A Minibinder Interface with a PadR-Family Regulator

The target was a transcriptional regulator of the PadR family, a group of DNA-binding proteins. Its binding site spanned helices, strands and loops, and mixed aromatic side chains with several arginines.

Target sequence, possibly a single domain: MVPGQSQALANLRRGVVEHCILASLRSGERYGFDIARDLEGTLLASAGTLYPLLSRLRKTGLVASSWQESTEGPPRRYYRLTDDGEAALQAFESAWVPFRDAVDAALSDHPTPIDHSTVDHQEEPS

Starting binder, 65 residues: MKISEAEFRRLLRAIGDPGYGAAQLKSDLEDYGLTEEEFLERLRRSPLSKRERAYAKRYERLARQ

Backbone model:
Amino acid sequence: MVPGQSQALANLRRGVVEHCILASLRSGERYGFDIARDLEGTLLASAGTLYPLLSRLRKTGLVASSWQESTEGPPRRYYRLTDDGEAALQAFESAWVPFRDAVDAALSDHPTPIDHSTVDHQEEPS
Amino acid sequence: MKISEAEFRRLLRAIGDPGYGAAQLKSDLEDYGLTEEEFLERLRRSPLSKRERAYAKRYERLARQ
């Protein structure tokens, strides 16, 4: 096991993924399966990990759900943003760009060493 | 709070959707304070159509593991 790597990824995903779920609901109510399909991969390790996140978002009041009956198939649970969920997403968006830029800047300050070709003269001449 | 008959029947129909898996059912049952085992026990006692029985049997088999 590589300690720290698993924790760091889990911590990053948890805070970020929940707001990505909120963003996916901005255009209207969505089926849980469709949310999972859109986020699975980079943001969700599997479709099944969505549902505990949706449950937490419902319990904190950021997401609501309703059931829709269908004459042509099984009923499906739709999820939607609440007013609090929309406010949380807007706060996340306003914070995300400067946070992202600050992280990128910090990582750029200590880059992996560059190939030896032409940049050796950037070091101090004195 | 316990699940109403209408809510139970809705979940019973929902487990027939290929996109409705065990993780979703566990999460939905949490709204009612129910475990999967309690849901399955009530499912076993309920009158079911042939289609519903097929979905319930498949789900019960998967849920035991």

On the target, the site comprised Phe33, Gly48, Tyr51, Pro52, Ser55 and Arg58 in helices; Trp67, Arg76, Arg77 and Tyr79 in strands; and Tyr31, Glu69, Pro74 and Pro75 in loops. The binder faced it with its first two helices and the loop between them. Each variant was made from, and compared with, the best design so far, called the incumbent.

All structures and binding effects here were calculated, and only experiments could confirm them.

Variant 1. The binder's arginine 10 was changed to phenylalanine and glycine 19 to aspartate. Arg10, in helix 1, had rested on target Trp67 and Pro75, while Gly19, in the loop, had grazed target Phe33. The predicted effect was negative, and the starting design remained the incumbent. Phe10 kept the same partners, and Asp19 met target Phe33 and formed a salt bridge with target Arg76. These contacts did not explain the decline.

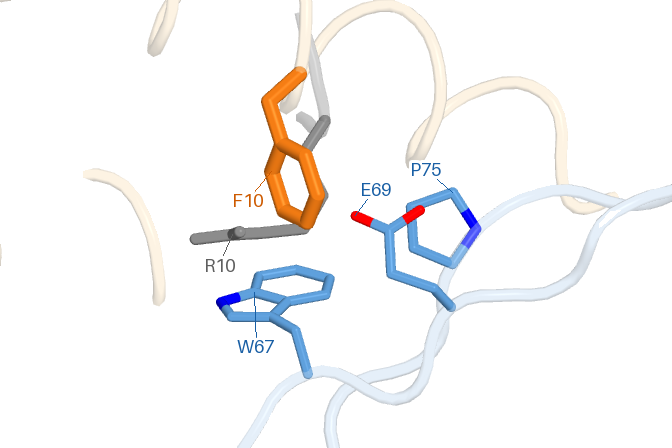
Arginine 10 to phenylalanine, with the old side chain gray, the new one orange, and target Trp67, Glu69 and Pro75 blue. The close-ups each come from a single predicted structure, whose polar contacts are dashed; some don't hold up in repeat predictions, and the text doesn't count them.

Variant 2. Leucine 11 became serine and glutamine 24 became glutamate. In helix 1, Leu11 had touched target Trp67; in helix 2, Gln24 had lain against target Tyr51 and hydrogen-bonded to it. The modelled interface deteriorated sharply. Ser11 made no lasting contact, and Glu24 stayed against Tyr51 but bonded to target Tyr79 instead. Other helix 2 contacts shifted, with binder Asp31 losing target Arg77. Either the lost hydrophobic surface or the added charge could have been responsible.

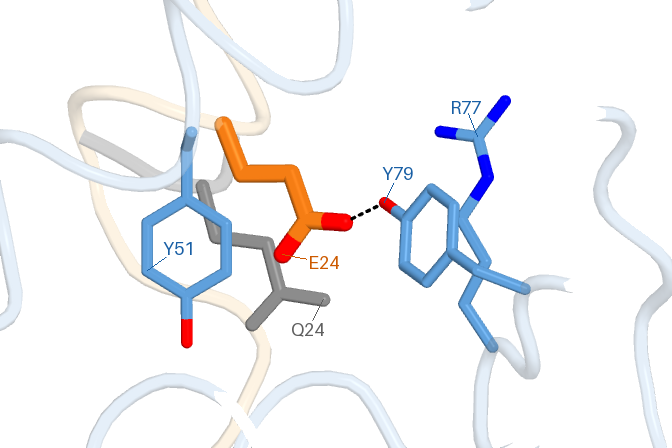
Glutamine 24 to glutamate, with target Tyr51, Arg77 and Tyr79.

Variant 3. Arginine 10 was replaced by glutamate and alanine 14 by arginine. Both helix 1 residues had leaned on target Trp67, and Arg10 also on target Pro75. The pair was computed to be highly unfavorable. The binder could no longer be placed reliably, so its contacts were unknown. Glu10 may have been repelled by the target's nearby Glu69, or Arg14 may have been too bulky.

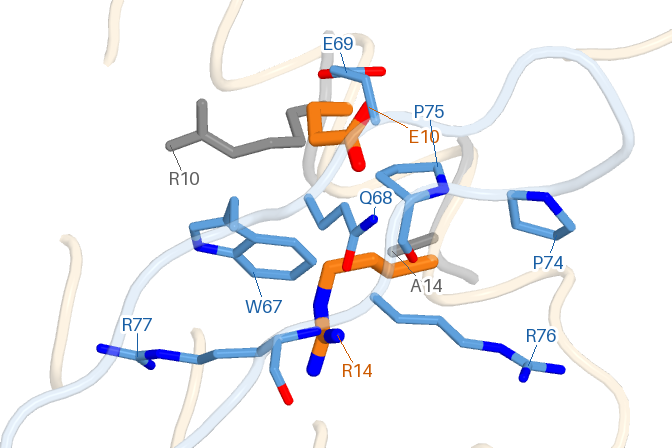
Alanine 14 to arginine and arginine 10 to glutamate, laid onto the earlier design's pose near target Trp67, Glu69 and Pro75.

Variant 4. A single substitution took glycine 19 to asparagine, at the loop position that had only brushed target Phe33. The modelled interface improved, and this variant became the incumbent. Asn19 settled against Phe33, and binder Asp28 gained contact with target Trp67. A small polar side chain probably filled space that glycine had left empty. In later models, Asn19 also hydrogen-bonded to target Tyr31.

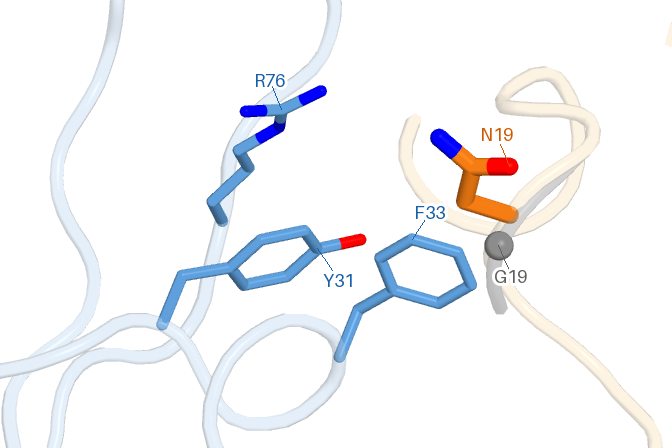
Glycine 19 to asparagine, with target Tyr31, Phe33 and Arg76.

Variant 5. Glutamate 36 was changed to proline in helix 3, and lysine 57 to arginine in helix 4. Neither had been in steady contact with the target. The predicted effect was positive, and both substitutions were carried forward. The new residues also stayed clear of the target, and binder Glu30 lost a hydrogen bond to target Ser55, so the contacts offered no explanation. Proline can stiffen the start of a helix, but its contribution was not isolated.

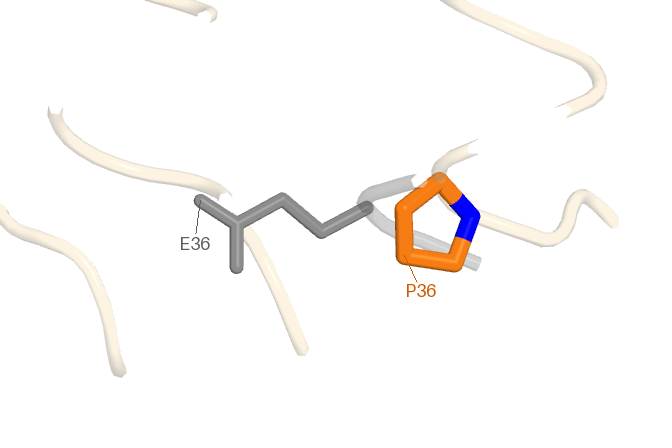
Glutamate 36 to proline, with no target residue close enough to be drawn.

Variant 6. In helix 2, aspartate 28 and aspartate 31 each became glutamate. Asp28 had formed a salt bridge with target Arg77, and binder Asp31 had paired with target Arg58 and Arg77. The change was computed to be favorable, giving a new incumbent. The salt bridges persisted, Glu28 lay against target Trp67, and binder Ser27 gained a hydrogen bond to the backbone of target Tyr51. Glutamate's extra methylene may have let the same charges reach the arginines more comfortably, though neither substitution could be credited alone.

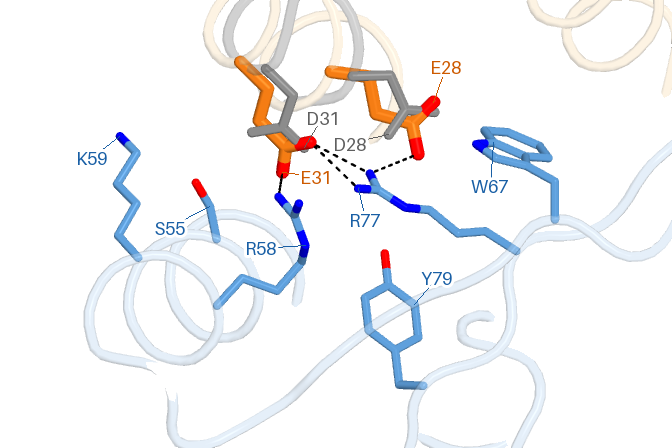
Aspartates 28 and 31 to glutamate, with target Arg58, Trp67 and Arg77.

Variant 7. Tyrosine 20 was replaced by histidine and glutamate 31 by tyrosine. Tyr20, in the loop, had skimmed target Trp67, whereas Glu31 had bridged target Arg58 and Arg77. The predicted effect was strongly negative. His20 only grazed target Tyr31, and the binder's new Tyr31 lay across target Ser55, Arg58 and Lys59. Binder Glu7 picked up target Trp67 and Arg77, while binder Arg10 and Glu28 lost some packing. Removing a negative charge from this basic patch was a likely cost.

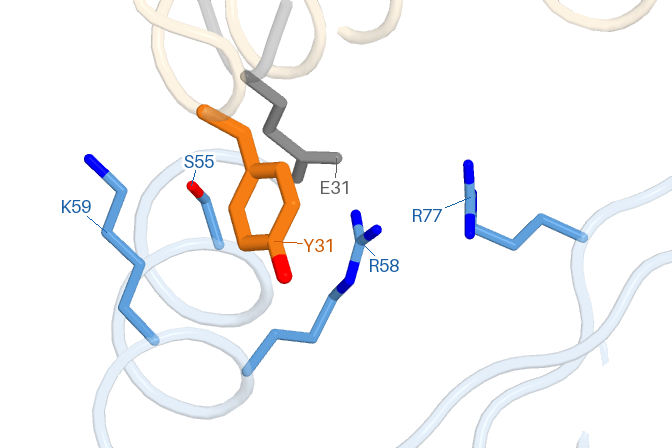
Glutamate 31 to tyrosine, with target Ser55, Arg58, Lys59 and Arg77.

Variant 8. Arginine 10, by now lying against target Trp67, Glu69 and Pro75, was changed to leucine. The modelled interface deteriorated. Leu10 touched the same residues, so the contacts alone did not account for the loss. Arginine may have suited this spot because it combines a long packing surface with a positive charge near Glu69, a charge that phenylalanine had also lacked.

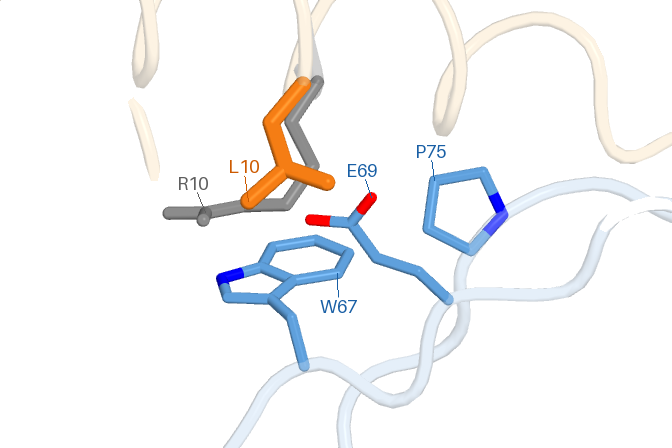
Arginine 10 to leucine, with target Trp67, Glu69 and Pro75.

Variant 9. Asparagine 19 became glutamate, and glutamate 28 returned to aspartate. Asn19 had hydrogen-bonded to target Tyr31 and rested on target Phe33; Glu28 had engaged target Trp67 and Arg77. This combination was computed to be unfavorable. Asp28 kept those partners, while Glu19 stayed on Phe33 but traded the hydrogen bond for a salt bridge with target Arg76. Binder Ser27 lost its bond to the backbone of target Tyr51, although other contacts appeared. As in variant 1, an added salt bridge did not ensure a predicted gain.

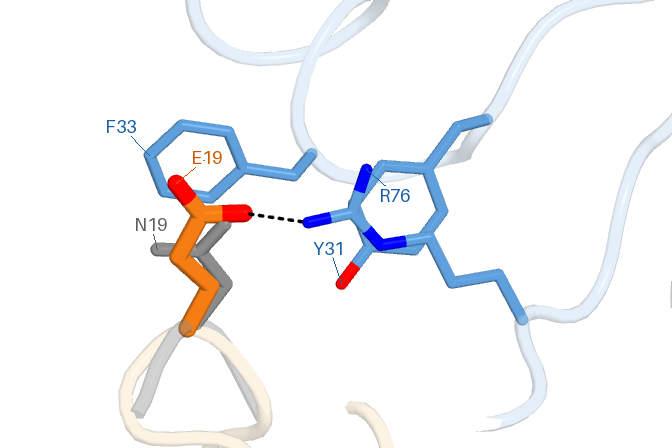
Asparagine 19 to glutamate, with target Tyr31, Phe33 and Arg76.

Variant 10. Asparagine 19 and glutamate 28 were both changed to phenylalanine. The former had contacted target Tyr31 and Phe33, the latter target Trp67 and Arg77. A large negative effect was predicted. Phe19 lay against target Gly32 and Phe33, and Phe28 against Trp67 and Arg77, but neither could keep its predecessor's polar bond. Binder Asp17 also lost its salt bridge with target Arg76. Aromatic packing apparently could not replace these polar interactions.

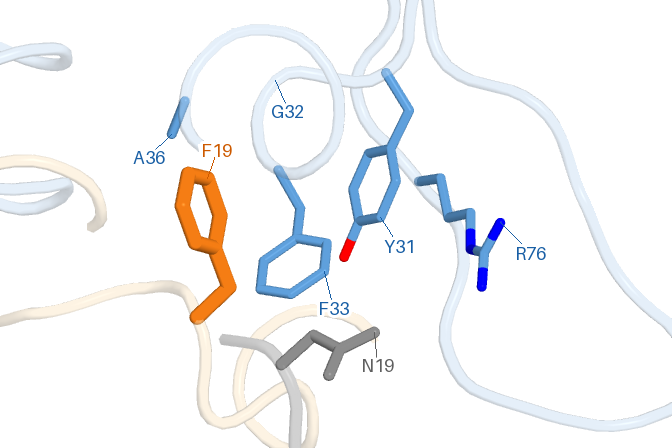
Asparagine 19 to phenylalanine, with target Tyr31, Gly32, Phe33 and Arg76.

Variant 11. Glutamate 28 was replaced by glycine and glutamate 31 by alanine. Between them, they had formed the salt bridges from helix 2 to target Arg58 and Arg77. The modelled interface deteriorated severely, and no dependable binding geometry emerged. The loss of both acidic groups was the likely cause, although glycine may also have destabilized the helix.

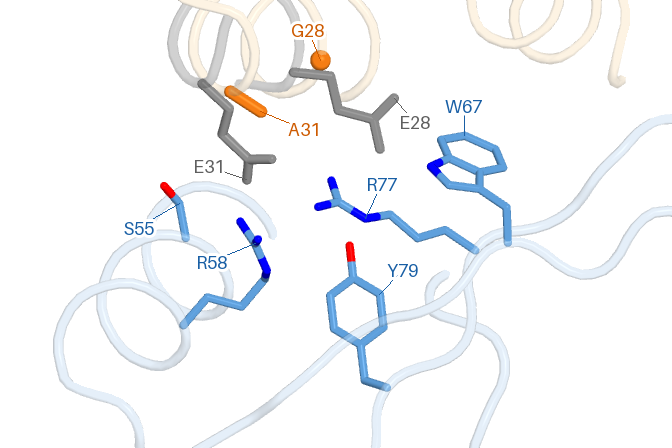
Glutamate 31 to alanine and glutamate 28 to glycine, laid onto the earlier design's pose near target Arg58, Trp67 and Arg77.

Variant 12. Alanine 14, whose methyl group sat against target Trp67, was changed to methionine. The substitution was computed to be very unfavorable. Met14 reached target Pro75 as well as Trp67, and binder Glu31 gained a hydrogen bond to target Ser55, but binder Arg10 lost touch with target Glu69. The longer side chain probably crowded a close fit between helix 1 and the target.

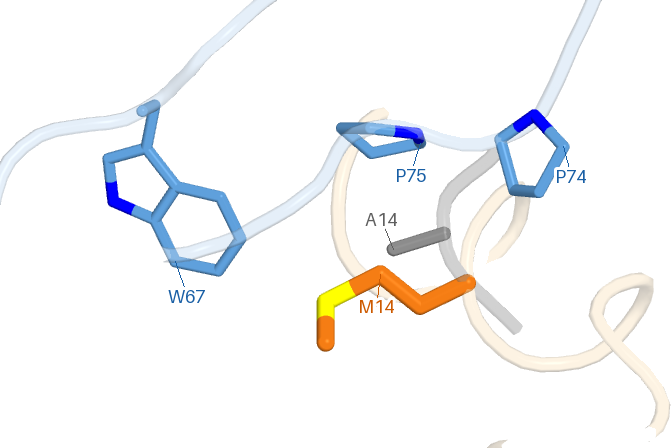
Alanine 14 to methionine, with target Trp67, Pro74 and Pro75.

Variant 13. Asparagine 19, the loop's partner for target Tyr31 and Phe33, became methionine. The predicted effect was negative. Met19 still lay against Phe33 but made no hydrogen bond to Tyr31, and binder Ser27 lost its bond to the backbone of target Tyr51. Together with the other substitutions here, this suggested that asparagine's compact, neutral amide offered more than packing alone.

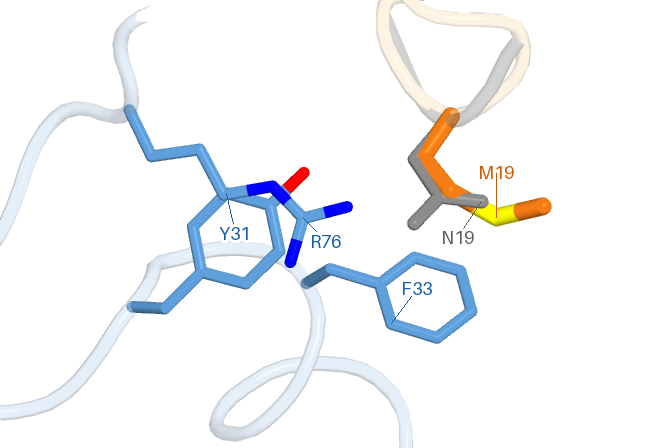
Asparagine 19 to methionine, with target Tyr31, Phe33 and Arg76.

Variant 14. Arginine 10 was changed to isoleucine and alanine 23 to tyrosine. Arg10 had covered target Trp67, Glu69 and Pro75, and Ala23, in helix 2, had sat against target Gly48. The modelled interface deteriorated markedly. Ile10 no longer reached Glu69, and Tyr23 found no partner beyond Gly48. A glycine lets a neighboring helix approach closely, so tyrosine may have been too large, but its effect could not be separated from the loss of arginine.

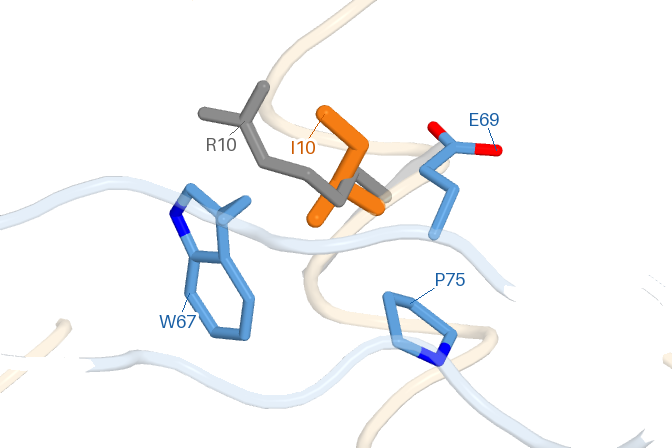
Arginine 10 to isoleucine, with target Trp67, Glu69 and Pro75.

Variant 15. Alanine 14 became histidine and serine 27 became asparagine. Ala14 had touched target Trp67, while Ser27 had rested on target Tyr51 and hydrogen-bonded to its backbone. The pair was computed to be strongly unfavorable. Asn27 preserved serine's contacts, and His14 met target Trp67 and Arg77. However, binder Arg10 lost target Glu69 and Pro75, and binder Glu28 lost Trp67. Crowding at position 14 was again plausible, though Asn27 may have contributed.

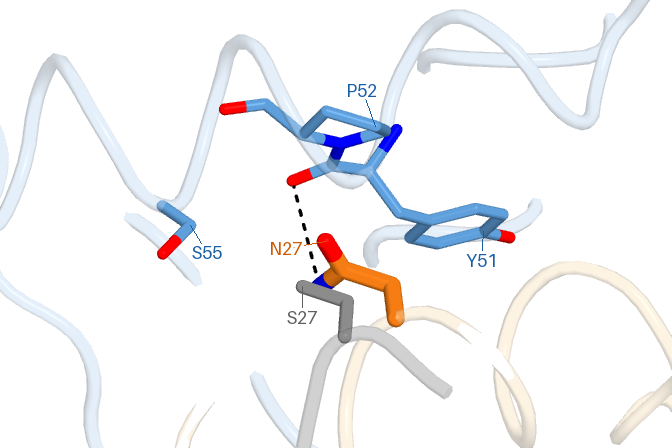
Serine 27 to asparagine, with target Tyr51, Pro52 and Ser55.

Variant 16. Lysine 50, a helix 4 residue with no persistent target contact, was changed to arginine. The predicted effect was essentially neutral, and the incumbent was retained. Arg50 also stayed away from the target, and exchanging one positive side chain for another there presumably mattered little.

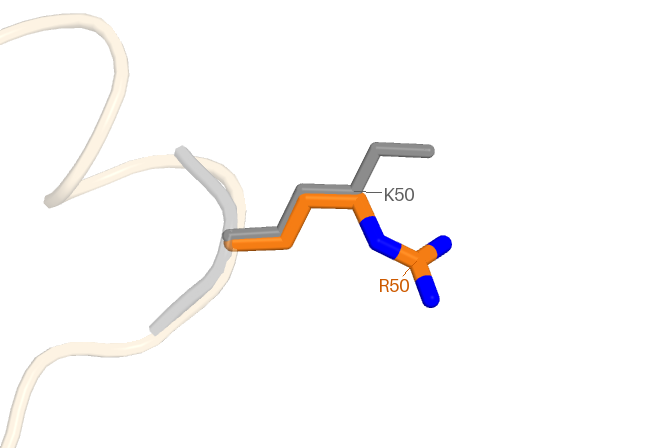
Lysine 50 to arginine, with no target residue near enough to be shown.

Variant 17. Arginine 10 was replaced by isoleucine and glutamine 24 by leucine. Arg10 had contacted target Trp67, Glu69 and Pro75, and Gln24 had lain against target Tyr51. The predicted effect was large and negative. Ile10 again fell short of Glu69, while Leu24 kept the contact with Tyr51. The missing arginine probably accounted for part of the decline, leaving the role of Leu24 uncertain.

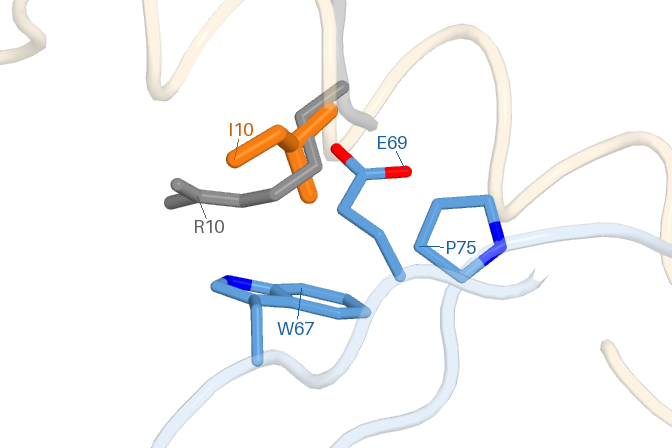
Arginine 10 to isoleucine, beside target Trp67, Glu69 and Pro75.

Variant 18. Aspartate 17 became tryptophan and serine 27 became asparagine. From the loop, Asp17 had hydrogen-bonded to target Tyr31, touched target Pro74 and formed a salt bridge with target Arg76. Ser27 had engaged target Tyr51. The change was computed to be highly unfavorable, and the binder's position became uncertain. A bulky indole could not reproduce aspartate's charge pairing, which may explain the result, although Asn27 was never tested alone.

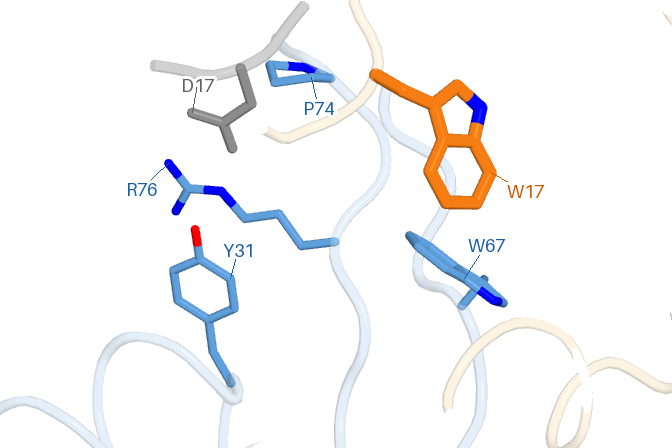
Aspartate 17 to tryptophan, laid onto the earlier design's pose near target Tyr31, Pro74 and Arg76.

Variant 19. Glutamine 24 was changed to threonine and glutamate 31 to leucine. Gln24 had rested on target Tyr51, and Glu31 had paired with target Arg58 and Arg77. The modelled interface deteriorated greatly. Thr24 still touched Tyr51, but Leu31 merely lay against Arg58, and binder Arg10 lost target Glu69. As in variants 7 and 11, removing the acid at position 31 was a likely contributor, though always alongside another substitution.

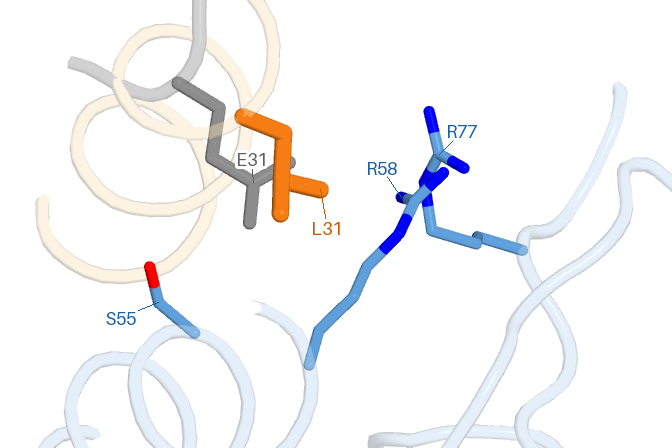
Glutamate 31 to leucine, with target Ser55, Arg58 and Arg77.

The best design overall was variant 6, whose predicted interface was confidently placed and far better than the starting one. It carried glycine 19 to asparagine, aspartate 28 to glutamate, aspartate 31 to glutamate, glutamate 36 to proline and lysine 57 to arginine.

Final sequence: MKISEAEFRRLLRAIGDPNYGAAQLKSELEEYGLTPEEFLERLRRSPLSKRERAYARRYERLARQ

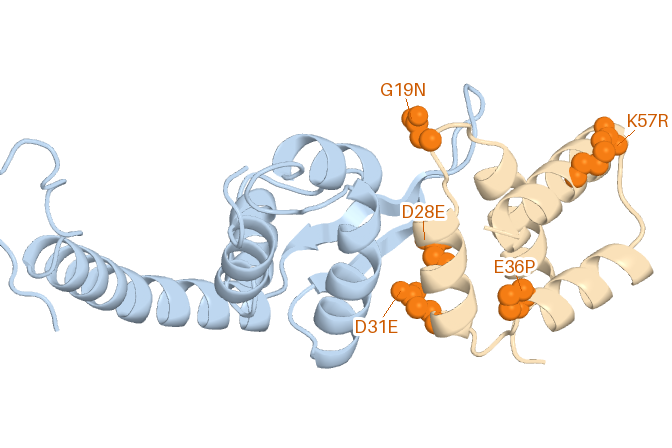
The final complex, with the target pale blue, the binder pale orange, and side chains that differ from the start as orange spheres.

Against this target, the predictions favored a binder that met the arginines with acids and the aromatic rings with closely fitting side chains. In helix 1, that meant Arg10 across target Trp67, Glu69 and Pro75, Arg13 paired with target Glu69, and a small Ala14 against target Trp67. In the loop, it meant Asp17 for target Arg76 and Tyr31, and the neutral amide of Asn19 for target Tyr31 and Phe33. In helix 2, Glu28 and Glu31 together were favored over aspartates for target Arg77 and Arg58. Ala23 fitted against target Gly48, and Gln24 and Ser27 against target Tyr51, although these binder positions were only changed in combination with others.

The predictions argued against bulk at position 14, an uncharged hydrophobic residue at position 10, and hydrophobic replacement of Asn19. With less certainty about individual substitutions, they also disfavored removing the acids at positions 17, 28 and 31. Extra hydrophobic contact was no substitute in these models for well-placed charges and hydrogen bonds.